# Designing an antibody against Psb28

The target is the photosystem II reaction center protein Psb28, from cyanobacteria: MSEIKPKIEFLNGVEEQLSNVKLRQGKESGLRNIVLVFDHLNAINLMNSFTKGTKGTLQLTDSEGKIAVTPSSIKVRFGGDDGDDLEGVTCQIDIDQEEQWERMMRFLHRYADANGMAYQEK

The starting antibody Fv, numbered sequentially along each chain: VH: QVQLQQSAAELARPGASVKMSCKASGYTFTKRYLHWVKQRPGQGLEWIGYILGENGRTEYNQNFKDKTTLTADKSSSTAYMQLNSLTSEDSAVYYCARENGLWVIAYWGQGTLVTVSA VL: DIVLTQSPASLAVSLGQRATISCRASESIQPNPGTILNWFQQTPGQPPKLLIYGTDNLYSGVPARFSGSGSGTDFSLNIHPMEEDDTAMYFCQQVTPYTVTFGGGTKLEIK

The two are predicted to dock like this:
């Protein structure tokens, strides 16, 4: 049994809990992408260094090792009466190489198994 | 309610230094970035830098790196900006502003006017 | 640094009509997301007020007559219908991994 639980980090040492995953493919481009959805983000207060002053790489770690990816999009939504409540963050990753796609699918399956998640985009 | 109360207007001579304050209330001061922004009359807005109240970590716009020093006092929930070696180009309103996250800057202080005259 | 050029520098619009303010970046701003282009309103004597974040998200308490759009290098703020309270300066702001800049501003007035 692998002893390494899959984890997702925007900042080293700050684990995030994935809330949902969307798997998509562009009709014309054929370009596949993965949308990671976080209803809460532990690193939200420190994300400035991720989006400004760094390359903005997301770290995904499992038993096969680490994947470092640069999101093509990070979107935030705020709500609540004063607009101060974080409603969610979405992170899009574009993948144009089959080997990268397959590696990401292995990671996501392991993550889903470890966290009791099910894929919805079939 | 998030509030940022800035210190009173400053009148200074060229070559002097001024230090202004921004007192935060209505949120956990240590958990949010606080930004500083300059606005000269008839000119746009310039981002100066930010500070995180938890540990005093700062980041500066390169153009302000040698002009400004950002500090914070956790016990009083107050951030400070010092301007050094003042010139007439430093005459401006300086705002502190609190970020909601991911560069969404929604809460602004009332501004501190600095006037540099000989 | 990425230069944001706003146009027009000054705009007068009749009550009830549409006002459109453009913000053009000197380099493409992450082509897929609008999450790093924000819009602010500033009335004389007041601090800036956030209107739109992430290109097209309306901030809490901002009237629905404000909207934002764009991608790449070209972004717009729309106000329809124009009301008296909308007389102000308007600024765009971009954030990229390496720079944070504001546009030079657009003065909007009632015609």

All structures here are computer models of the antibody with its target, so every binding outcome is a prediction rather than a measurement.

## The interface tyrosines

What do heavy Tyr50Pro and light Tyr59Phe do together? Tyr50 rests against target Asn48, while Tyr59 lies on target Gly83 and hydrogen-bonds to the Asp82 backbone.

This mutant is predicted to diminish binding. The pose shifts, Pro50 makes no lasting contact, and Phe59 keeps Gly83 but lacks the hydroxyl for the hydrogen bond. Either loss could be responsible.

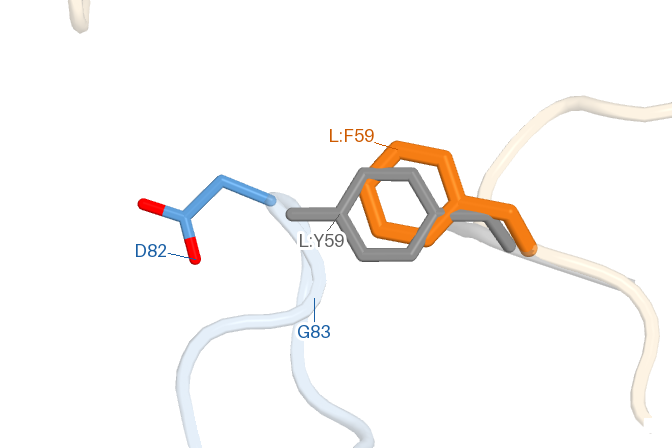
Light Tyr59Phe near target Asp82 and Gly83, with the old side chain in gray, the new in orange and the target's residues in blue. In every panel, a dashed line is a polar contact in that particular model; the text goes by what most predictions agree on, which may be fewer bonds.

How about heavy Tyr33Leu with light Pro97Arg? Tyr33 covers target Asn45, Leu46 and Asn48, and Pro97 grazes target Thr51, Lys52 and Gly53.

The score is essentially unchanged, so the starting design stays. Leu33 keeps only Asn48, and heavy Trp103 loses its hydrogen bond to that residue. Arg97 meets Lys52 and forms a backbone hydrogen bond with Gly53, so gains and losses may cancel.

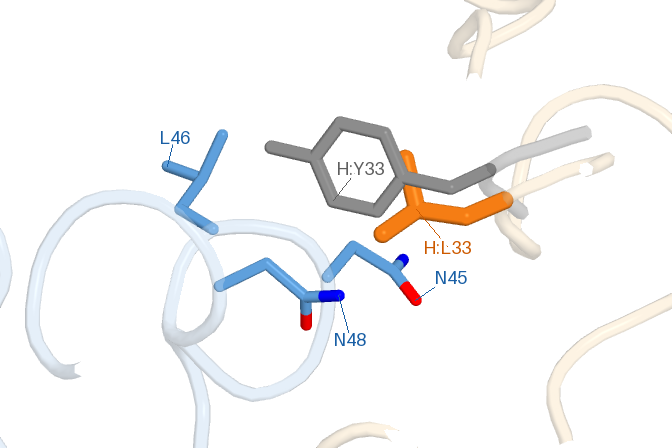
Heavy Tyr33Leu beside target Asn45, Leu46 and Asn48.

What follows from light Tyr53Trp and light Ser60Thr? Tyr53, a framework residue, lies along target Val76, Arg77 and Phe78, hydrogen-bonding to the Phe78 backbone. Ser60 bonds to the backbone of target Asp81.

Predicted binding falls sharply, and the complex cannot be modeled reliably. Tryptophan is bulkier and lacks tyrosine's hydroxyl, so it may fit this strand poorly, though the threonine could also contribute.

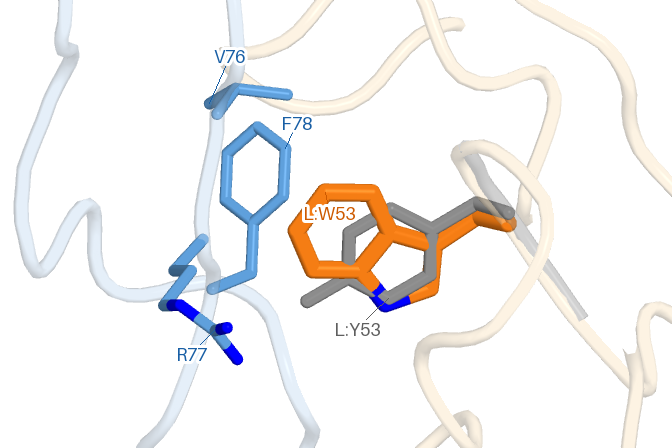
Light Tyr53Trp, laid onto the earlier design's pose, with target Val76, Arg77 and Phe78.

## The CDR3 loops and heavy CDR1

Next, what of heavy Gly101Val with light Val100Trp? Gly101 brushes target Ile44 and Phe78, while Val100 has no consistent target contact.

The mutant is far inferior by the score, and its placement is uncertain. Both swaps add bulk. Glycine may also give heavy CDR3 a backbone shape that a branched residue resists.

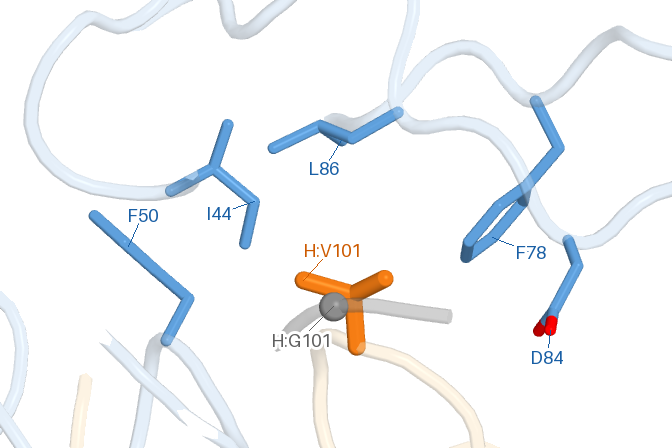
Heavy Gly101Val among target Ile44, Phe50, Phe78, Asp84 and Leu86.

How does the antibody respond to heavy Arg32Lys and heavy His35Gln? Arg32 forms a salt bridge with target Asp84, and His35 only just reaches target Asn48.

The pair is predicted to diminish binding greatly, leaving no dependable pose. Lysine keeps the positive charge, and without contacts to inspect, the cause remains open.

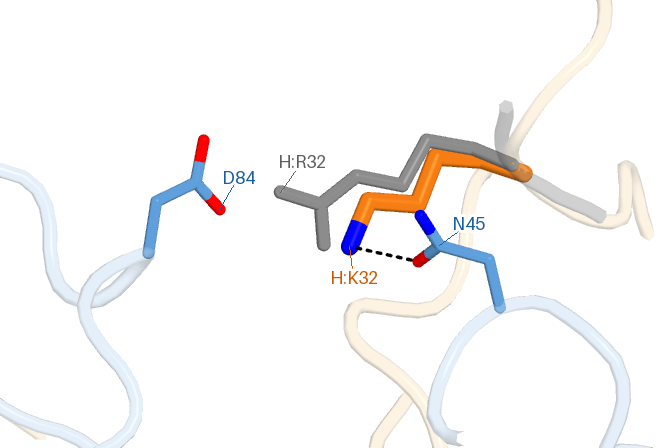
Heavy Arg32Lys with target Asn45 and Asp84.

What happens with heavy Lys31Tyr and heavy Asn100Tyr? Lys31 skims target Asn45. Asn100 sits against target Phe78 and hydrogen-bonds to the Gly83 backbone.

By the score, this mutant is much inferior, and the model settles on no convincing arrangement. A long aromatic side chain may crowd the space beside Phe78, but its effect cannot be separated from that of Tyr31.

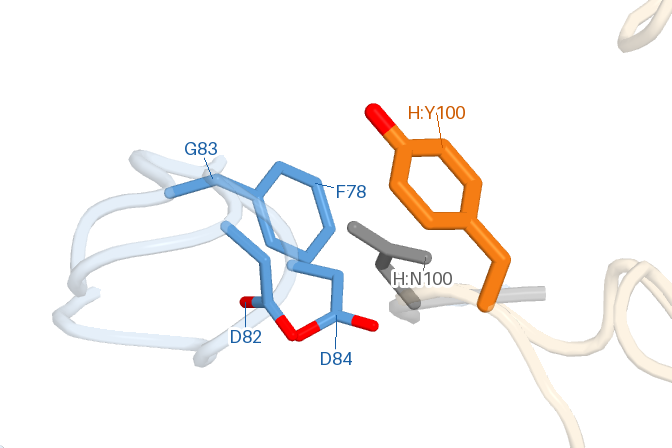
Heavy Asn100Tyr near target Phe78, Asp82, Gly83 and Asp84.

What comes of light Tyr98Phe and light Thr99Arg? Both original residues lightly touch target Lys52, and Tyr98 also brushes target Lys55.

These swaps are predicted to diminish binding. Phe98 leans on target Gly53, while Arg99 finds no stable partner. Extra positive charge near two lysines may be unfavorable, though the contacts alone do not explain the drop.

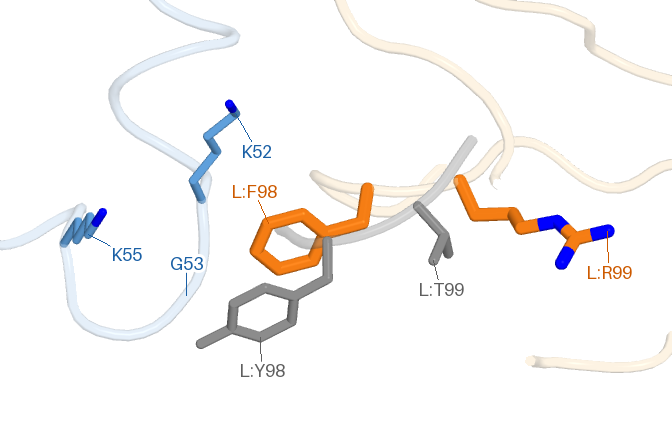
Light Tyr98Phe and Thr99Arg beside target Lys52, Gly53 and Lys55.

Where do heavy Asn100Leu and heavy Leu102Phe lead? Asn100 still contacts target Phe78 and Gly83, and Leu102 sits among target Ile44, Met47, Val76 and Val89.

This mutant is predicted to boost binding and becomes the best design so far. Phe102 keeps all of leucine's partners and adds target Leu41, probably filling the hydrophobic pocket more completely. Leu100 gives up the hydrogen bond but fits against Phe78 and Asp84. Either swap may carry the gain, which comes despite light Ser60 losing its bond to Asp81.

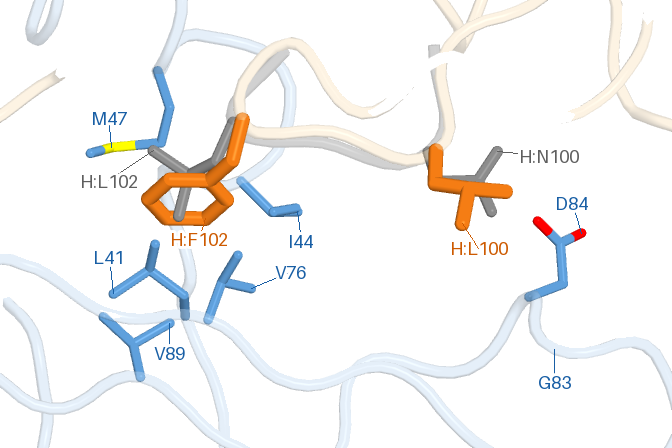
Heavy Leu102Phe and Asn100Leu with target Leu41, Ile44, Met47, Val76, Gly83, Asp84 and Val89.

## Around the target's strands and acidic loop

What is the effect of light Pro31Ile with light Tyr53Lys? Pro31 grazes target Ser72. Tyr53 lies against target Arg77 and Phe78, with its hydrogen bond to the Phe78 backbone intact.

The mutant is far inferior to the best design so far by the score, with no trustworthy pose. Lysine removes the ring and puts positive charge near Arg77. Together with the tryptophan result, this suggests that tyrosine suits the site, although neither swap appears alone.

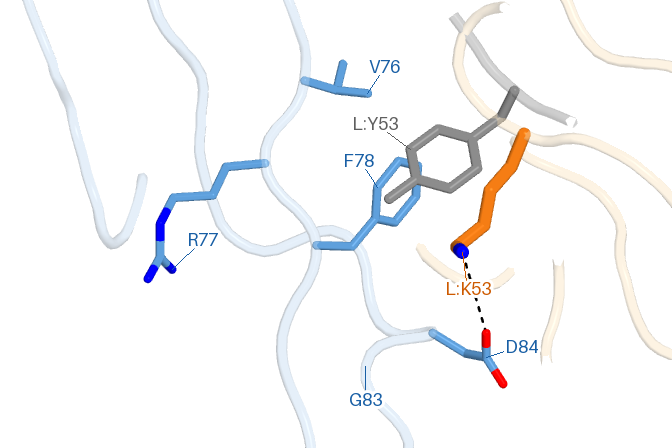
Light Tyr53Lys near target Val76, Arg77, Phe78, Gly83 and Asp84.

What about heavy Arg98Asn and light Pro97Asp? Arg98 makes a salt bridge with target Asp84, and Pro97 sits at the edge of target Thr51 and Lys52.

Predicted binding holds about level, and neither swap is kept. The salt bridge disappears, but heavy Tyr107 now hydrogen-bonds to Asp84, which may compensate. Asp97 makes only glancing contacts, and light Tyr59 loses its bond to Asp82.

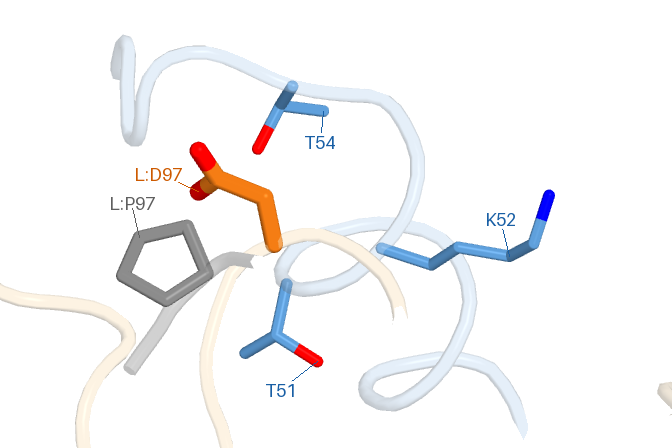
Light Pro97Asp beside target Thr51, Lys52 and Thr54.

How do heavy Gly101Ile and light Ser60Glu fare? Gly101 just reaches target Phe78, while Ser60 skirts the target loop from Gly80 to Gly83.

They are predicted to diminish binding severely, and the pose is unresolved. Position 101 may again have no room for a branched side chain. Glutamate could also be repelled by target Asp81 and Asp82.

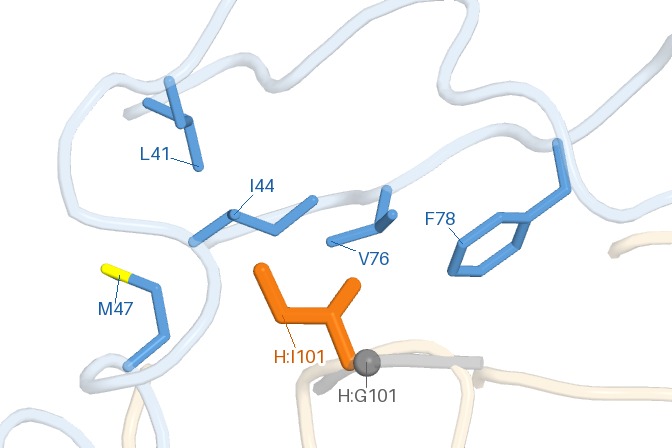
Heavy Gly101Ile among target Leu41, Ile44, Met47, Val76 and Phe78.

## The CDR1 loops and light CDR2

What do heavy Tyr33Pro and light Gly34Ile bring? Tyr33 now hydrogen-bonds to the backbone of target Asn45 and rests on Asn48. Gly34 has only a faint contact with target Thr51.

Superior by the score, this mutant takes over as the best design so far. Pro33 only brushes Asn45 and Asn48, while Ile34 reaches target Ile74. That new hydrophobic contact is a plausible source of the gain, though proline may also help by stiffening its loop.

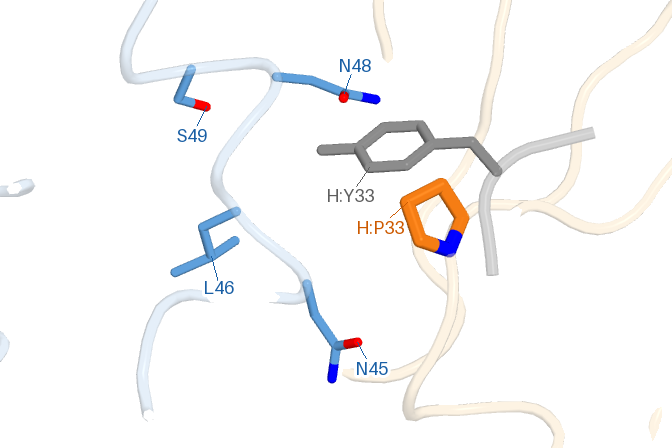
Heavy Tyr33Pro with target Asn45, Leu46, Asn48 and Ser49.

What happens when heavy Arg32Lys is paired with light Ser60Pro? In this design, Arg32 merely grazes target Ile44 and Asn45, and Ser60 still borders the target's acidic loop.

The score hardly moves, so the best design so far stands. Lys32 hydrogen-bonds to Asn45, and Pro60 settles against target Gly79 and Gly83. Lysine is evidently tolerated here, so its earlier result may reflect the accompanying His35Gln or the salt bridge Arg32 made in that design.

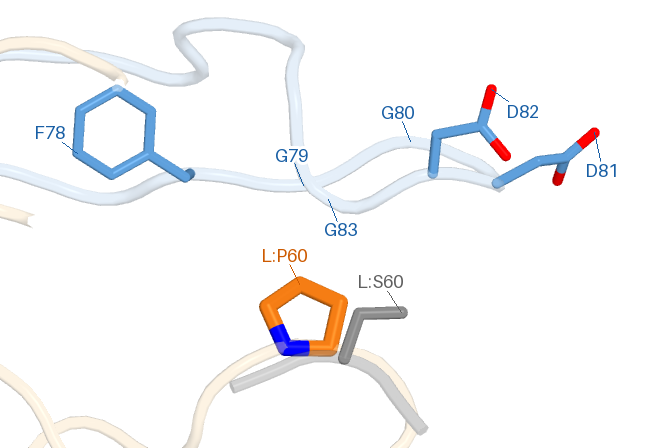
Light Ser60Pro along the target stretch from Phe78 to Gly83.

## The CDR2 loops and heavy CDR3

What results from heavy Leu52Asn and heavy Val104Ile? Leu52 lightly touches target Asn45 and Leu46, and Val104 presses against target Phe78.

The swaps are predicted to boost binding, and both join the best design so far. Their own contacts do not explain why: Asn52 is as peripheral as leucine, and Ile104 only skims Val76 and Phe78. A small readjustment may matter, since heavy Lys31 gains a salt bridge with Asp84, heavy Pro33 closes on Asn45 and light Pro31 meets Ser72. Meanwhile, heavy Tyr50 and Glu99 lose contacts with Asn48.

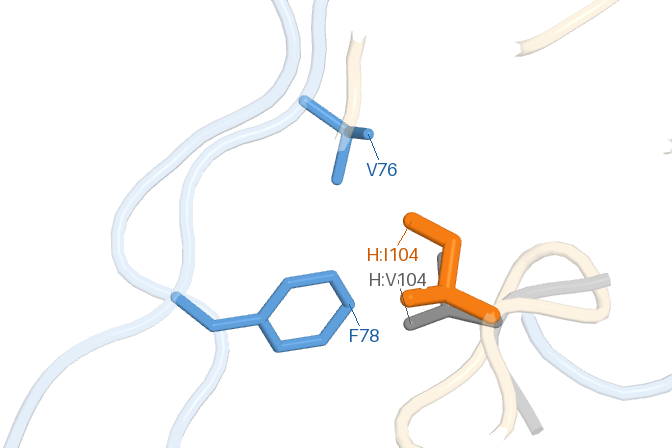
Heavy Val104Ile beside target Val76 and Phe78.

How do heavy Tyr107Gly and light Tyr59Ser affect the complex? Both tyrosines hydrogen-bond to the backbone of target Asp82. Tyr107 also lies against target Asp84, and Tyr59 against Gly83.

This mutant is far inferior by the score. Neither replacement keeps a lasting target contact, and both CDR1 loops lose contacts too. Serine has a hydroxyl but is probably too short to reach, suggesting that the tyrosines together steady the antibody on this loop.

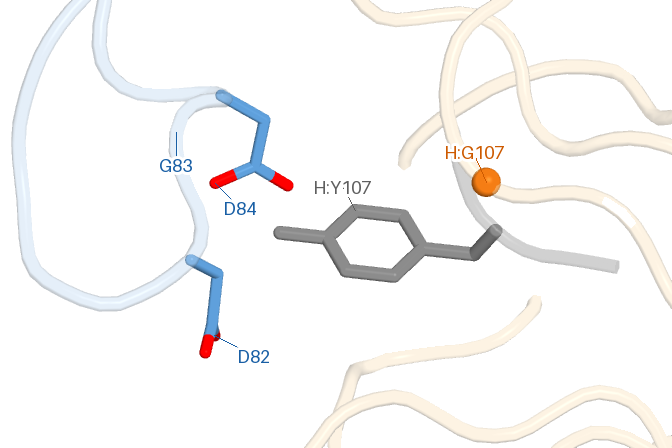
Heavy Tyr107Gly near target Asp82, Gly83 and Asp84.

## The whole interface

The best design overall carries heavy Tyr33Pro, Leu52Asn, Asn100Leu, Leu102Phe and Val104Ile, plus light Gly34Ile. It is far superior to the start by the score, and its interface is modeled with confidence.

Its sequence is: VH: QVQLQQSAAELARPGASVKMSCKASGYTFTKRPLHWVKQRPGQGLEWIGYINGENGRTEYNQNFKDKTTLTADKSSSTAYMQLNSLTSEDSAVYYCARELGFWIIAYWGQGTLVTVSA VL: DIVLTQSPASLAVSLGQRATISCRASESIQPNPITILNWFQQTPGQPPKLLIYGTDNLYSGVPARFSGSGSGTDFSLNIHPMEEDDTAMYFCQQVTPYTVTFGGGTKLEIK

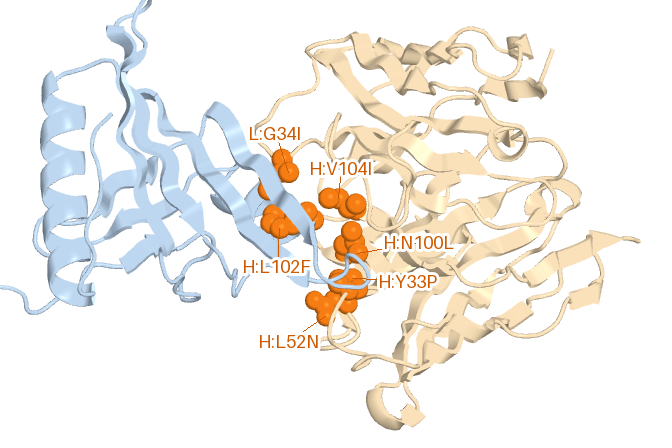
The whole final complex, with the target in pale blue, the antibody in pale orange and the side chains that differ from the start as orange spheres.

The predictions favor a hydrophobic center, with phenylalanine at heavy 102 in the pocket of target Leu41, Ile44, Met47, Val76 and Val89. Leucine at heavy 100 covers target Phe78, and isoleucine at light 34 meets target Ile74. Because the swaps come in pairs, their individual contributions remain uncertain.

Around that center, the models favor tyrosines that can both pack and hydrogen-bond to the target's backbone: light Tyr53 at Phe78, and light Tyr59 and heavy Tyr107 at Asp82. Heavy Lys31 and Arg98 offer positive charge to target Asp84, although Arg98 appears replaceable. In the final model, heavy Tyr50, Glu59 and Trp103 surround target Asn48, and Glu59 also pairs with target Lys52.

The predictions argue against replacing those three backbone-binding tyrosines, putting a branched residue at heavy Gly101, or using tyrosine at heavy 100. More tentatively, they discourage placing like charges near the target's acidic loop or its lysines.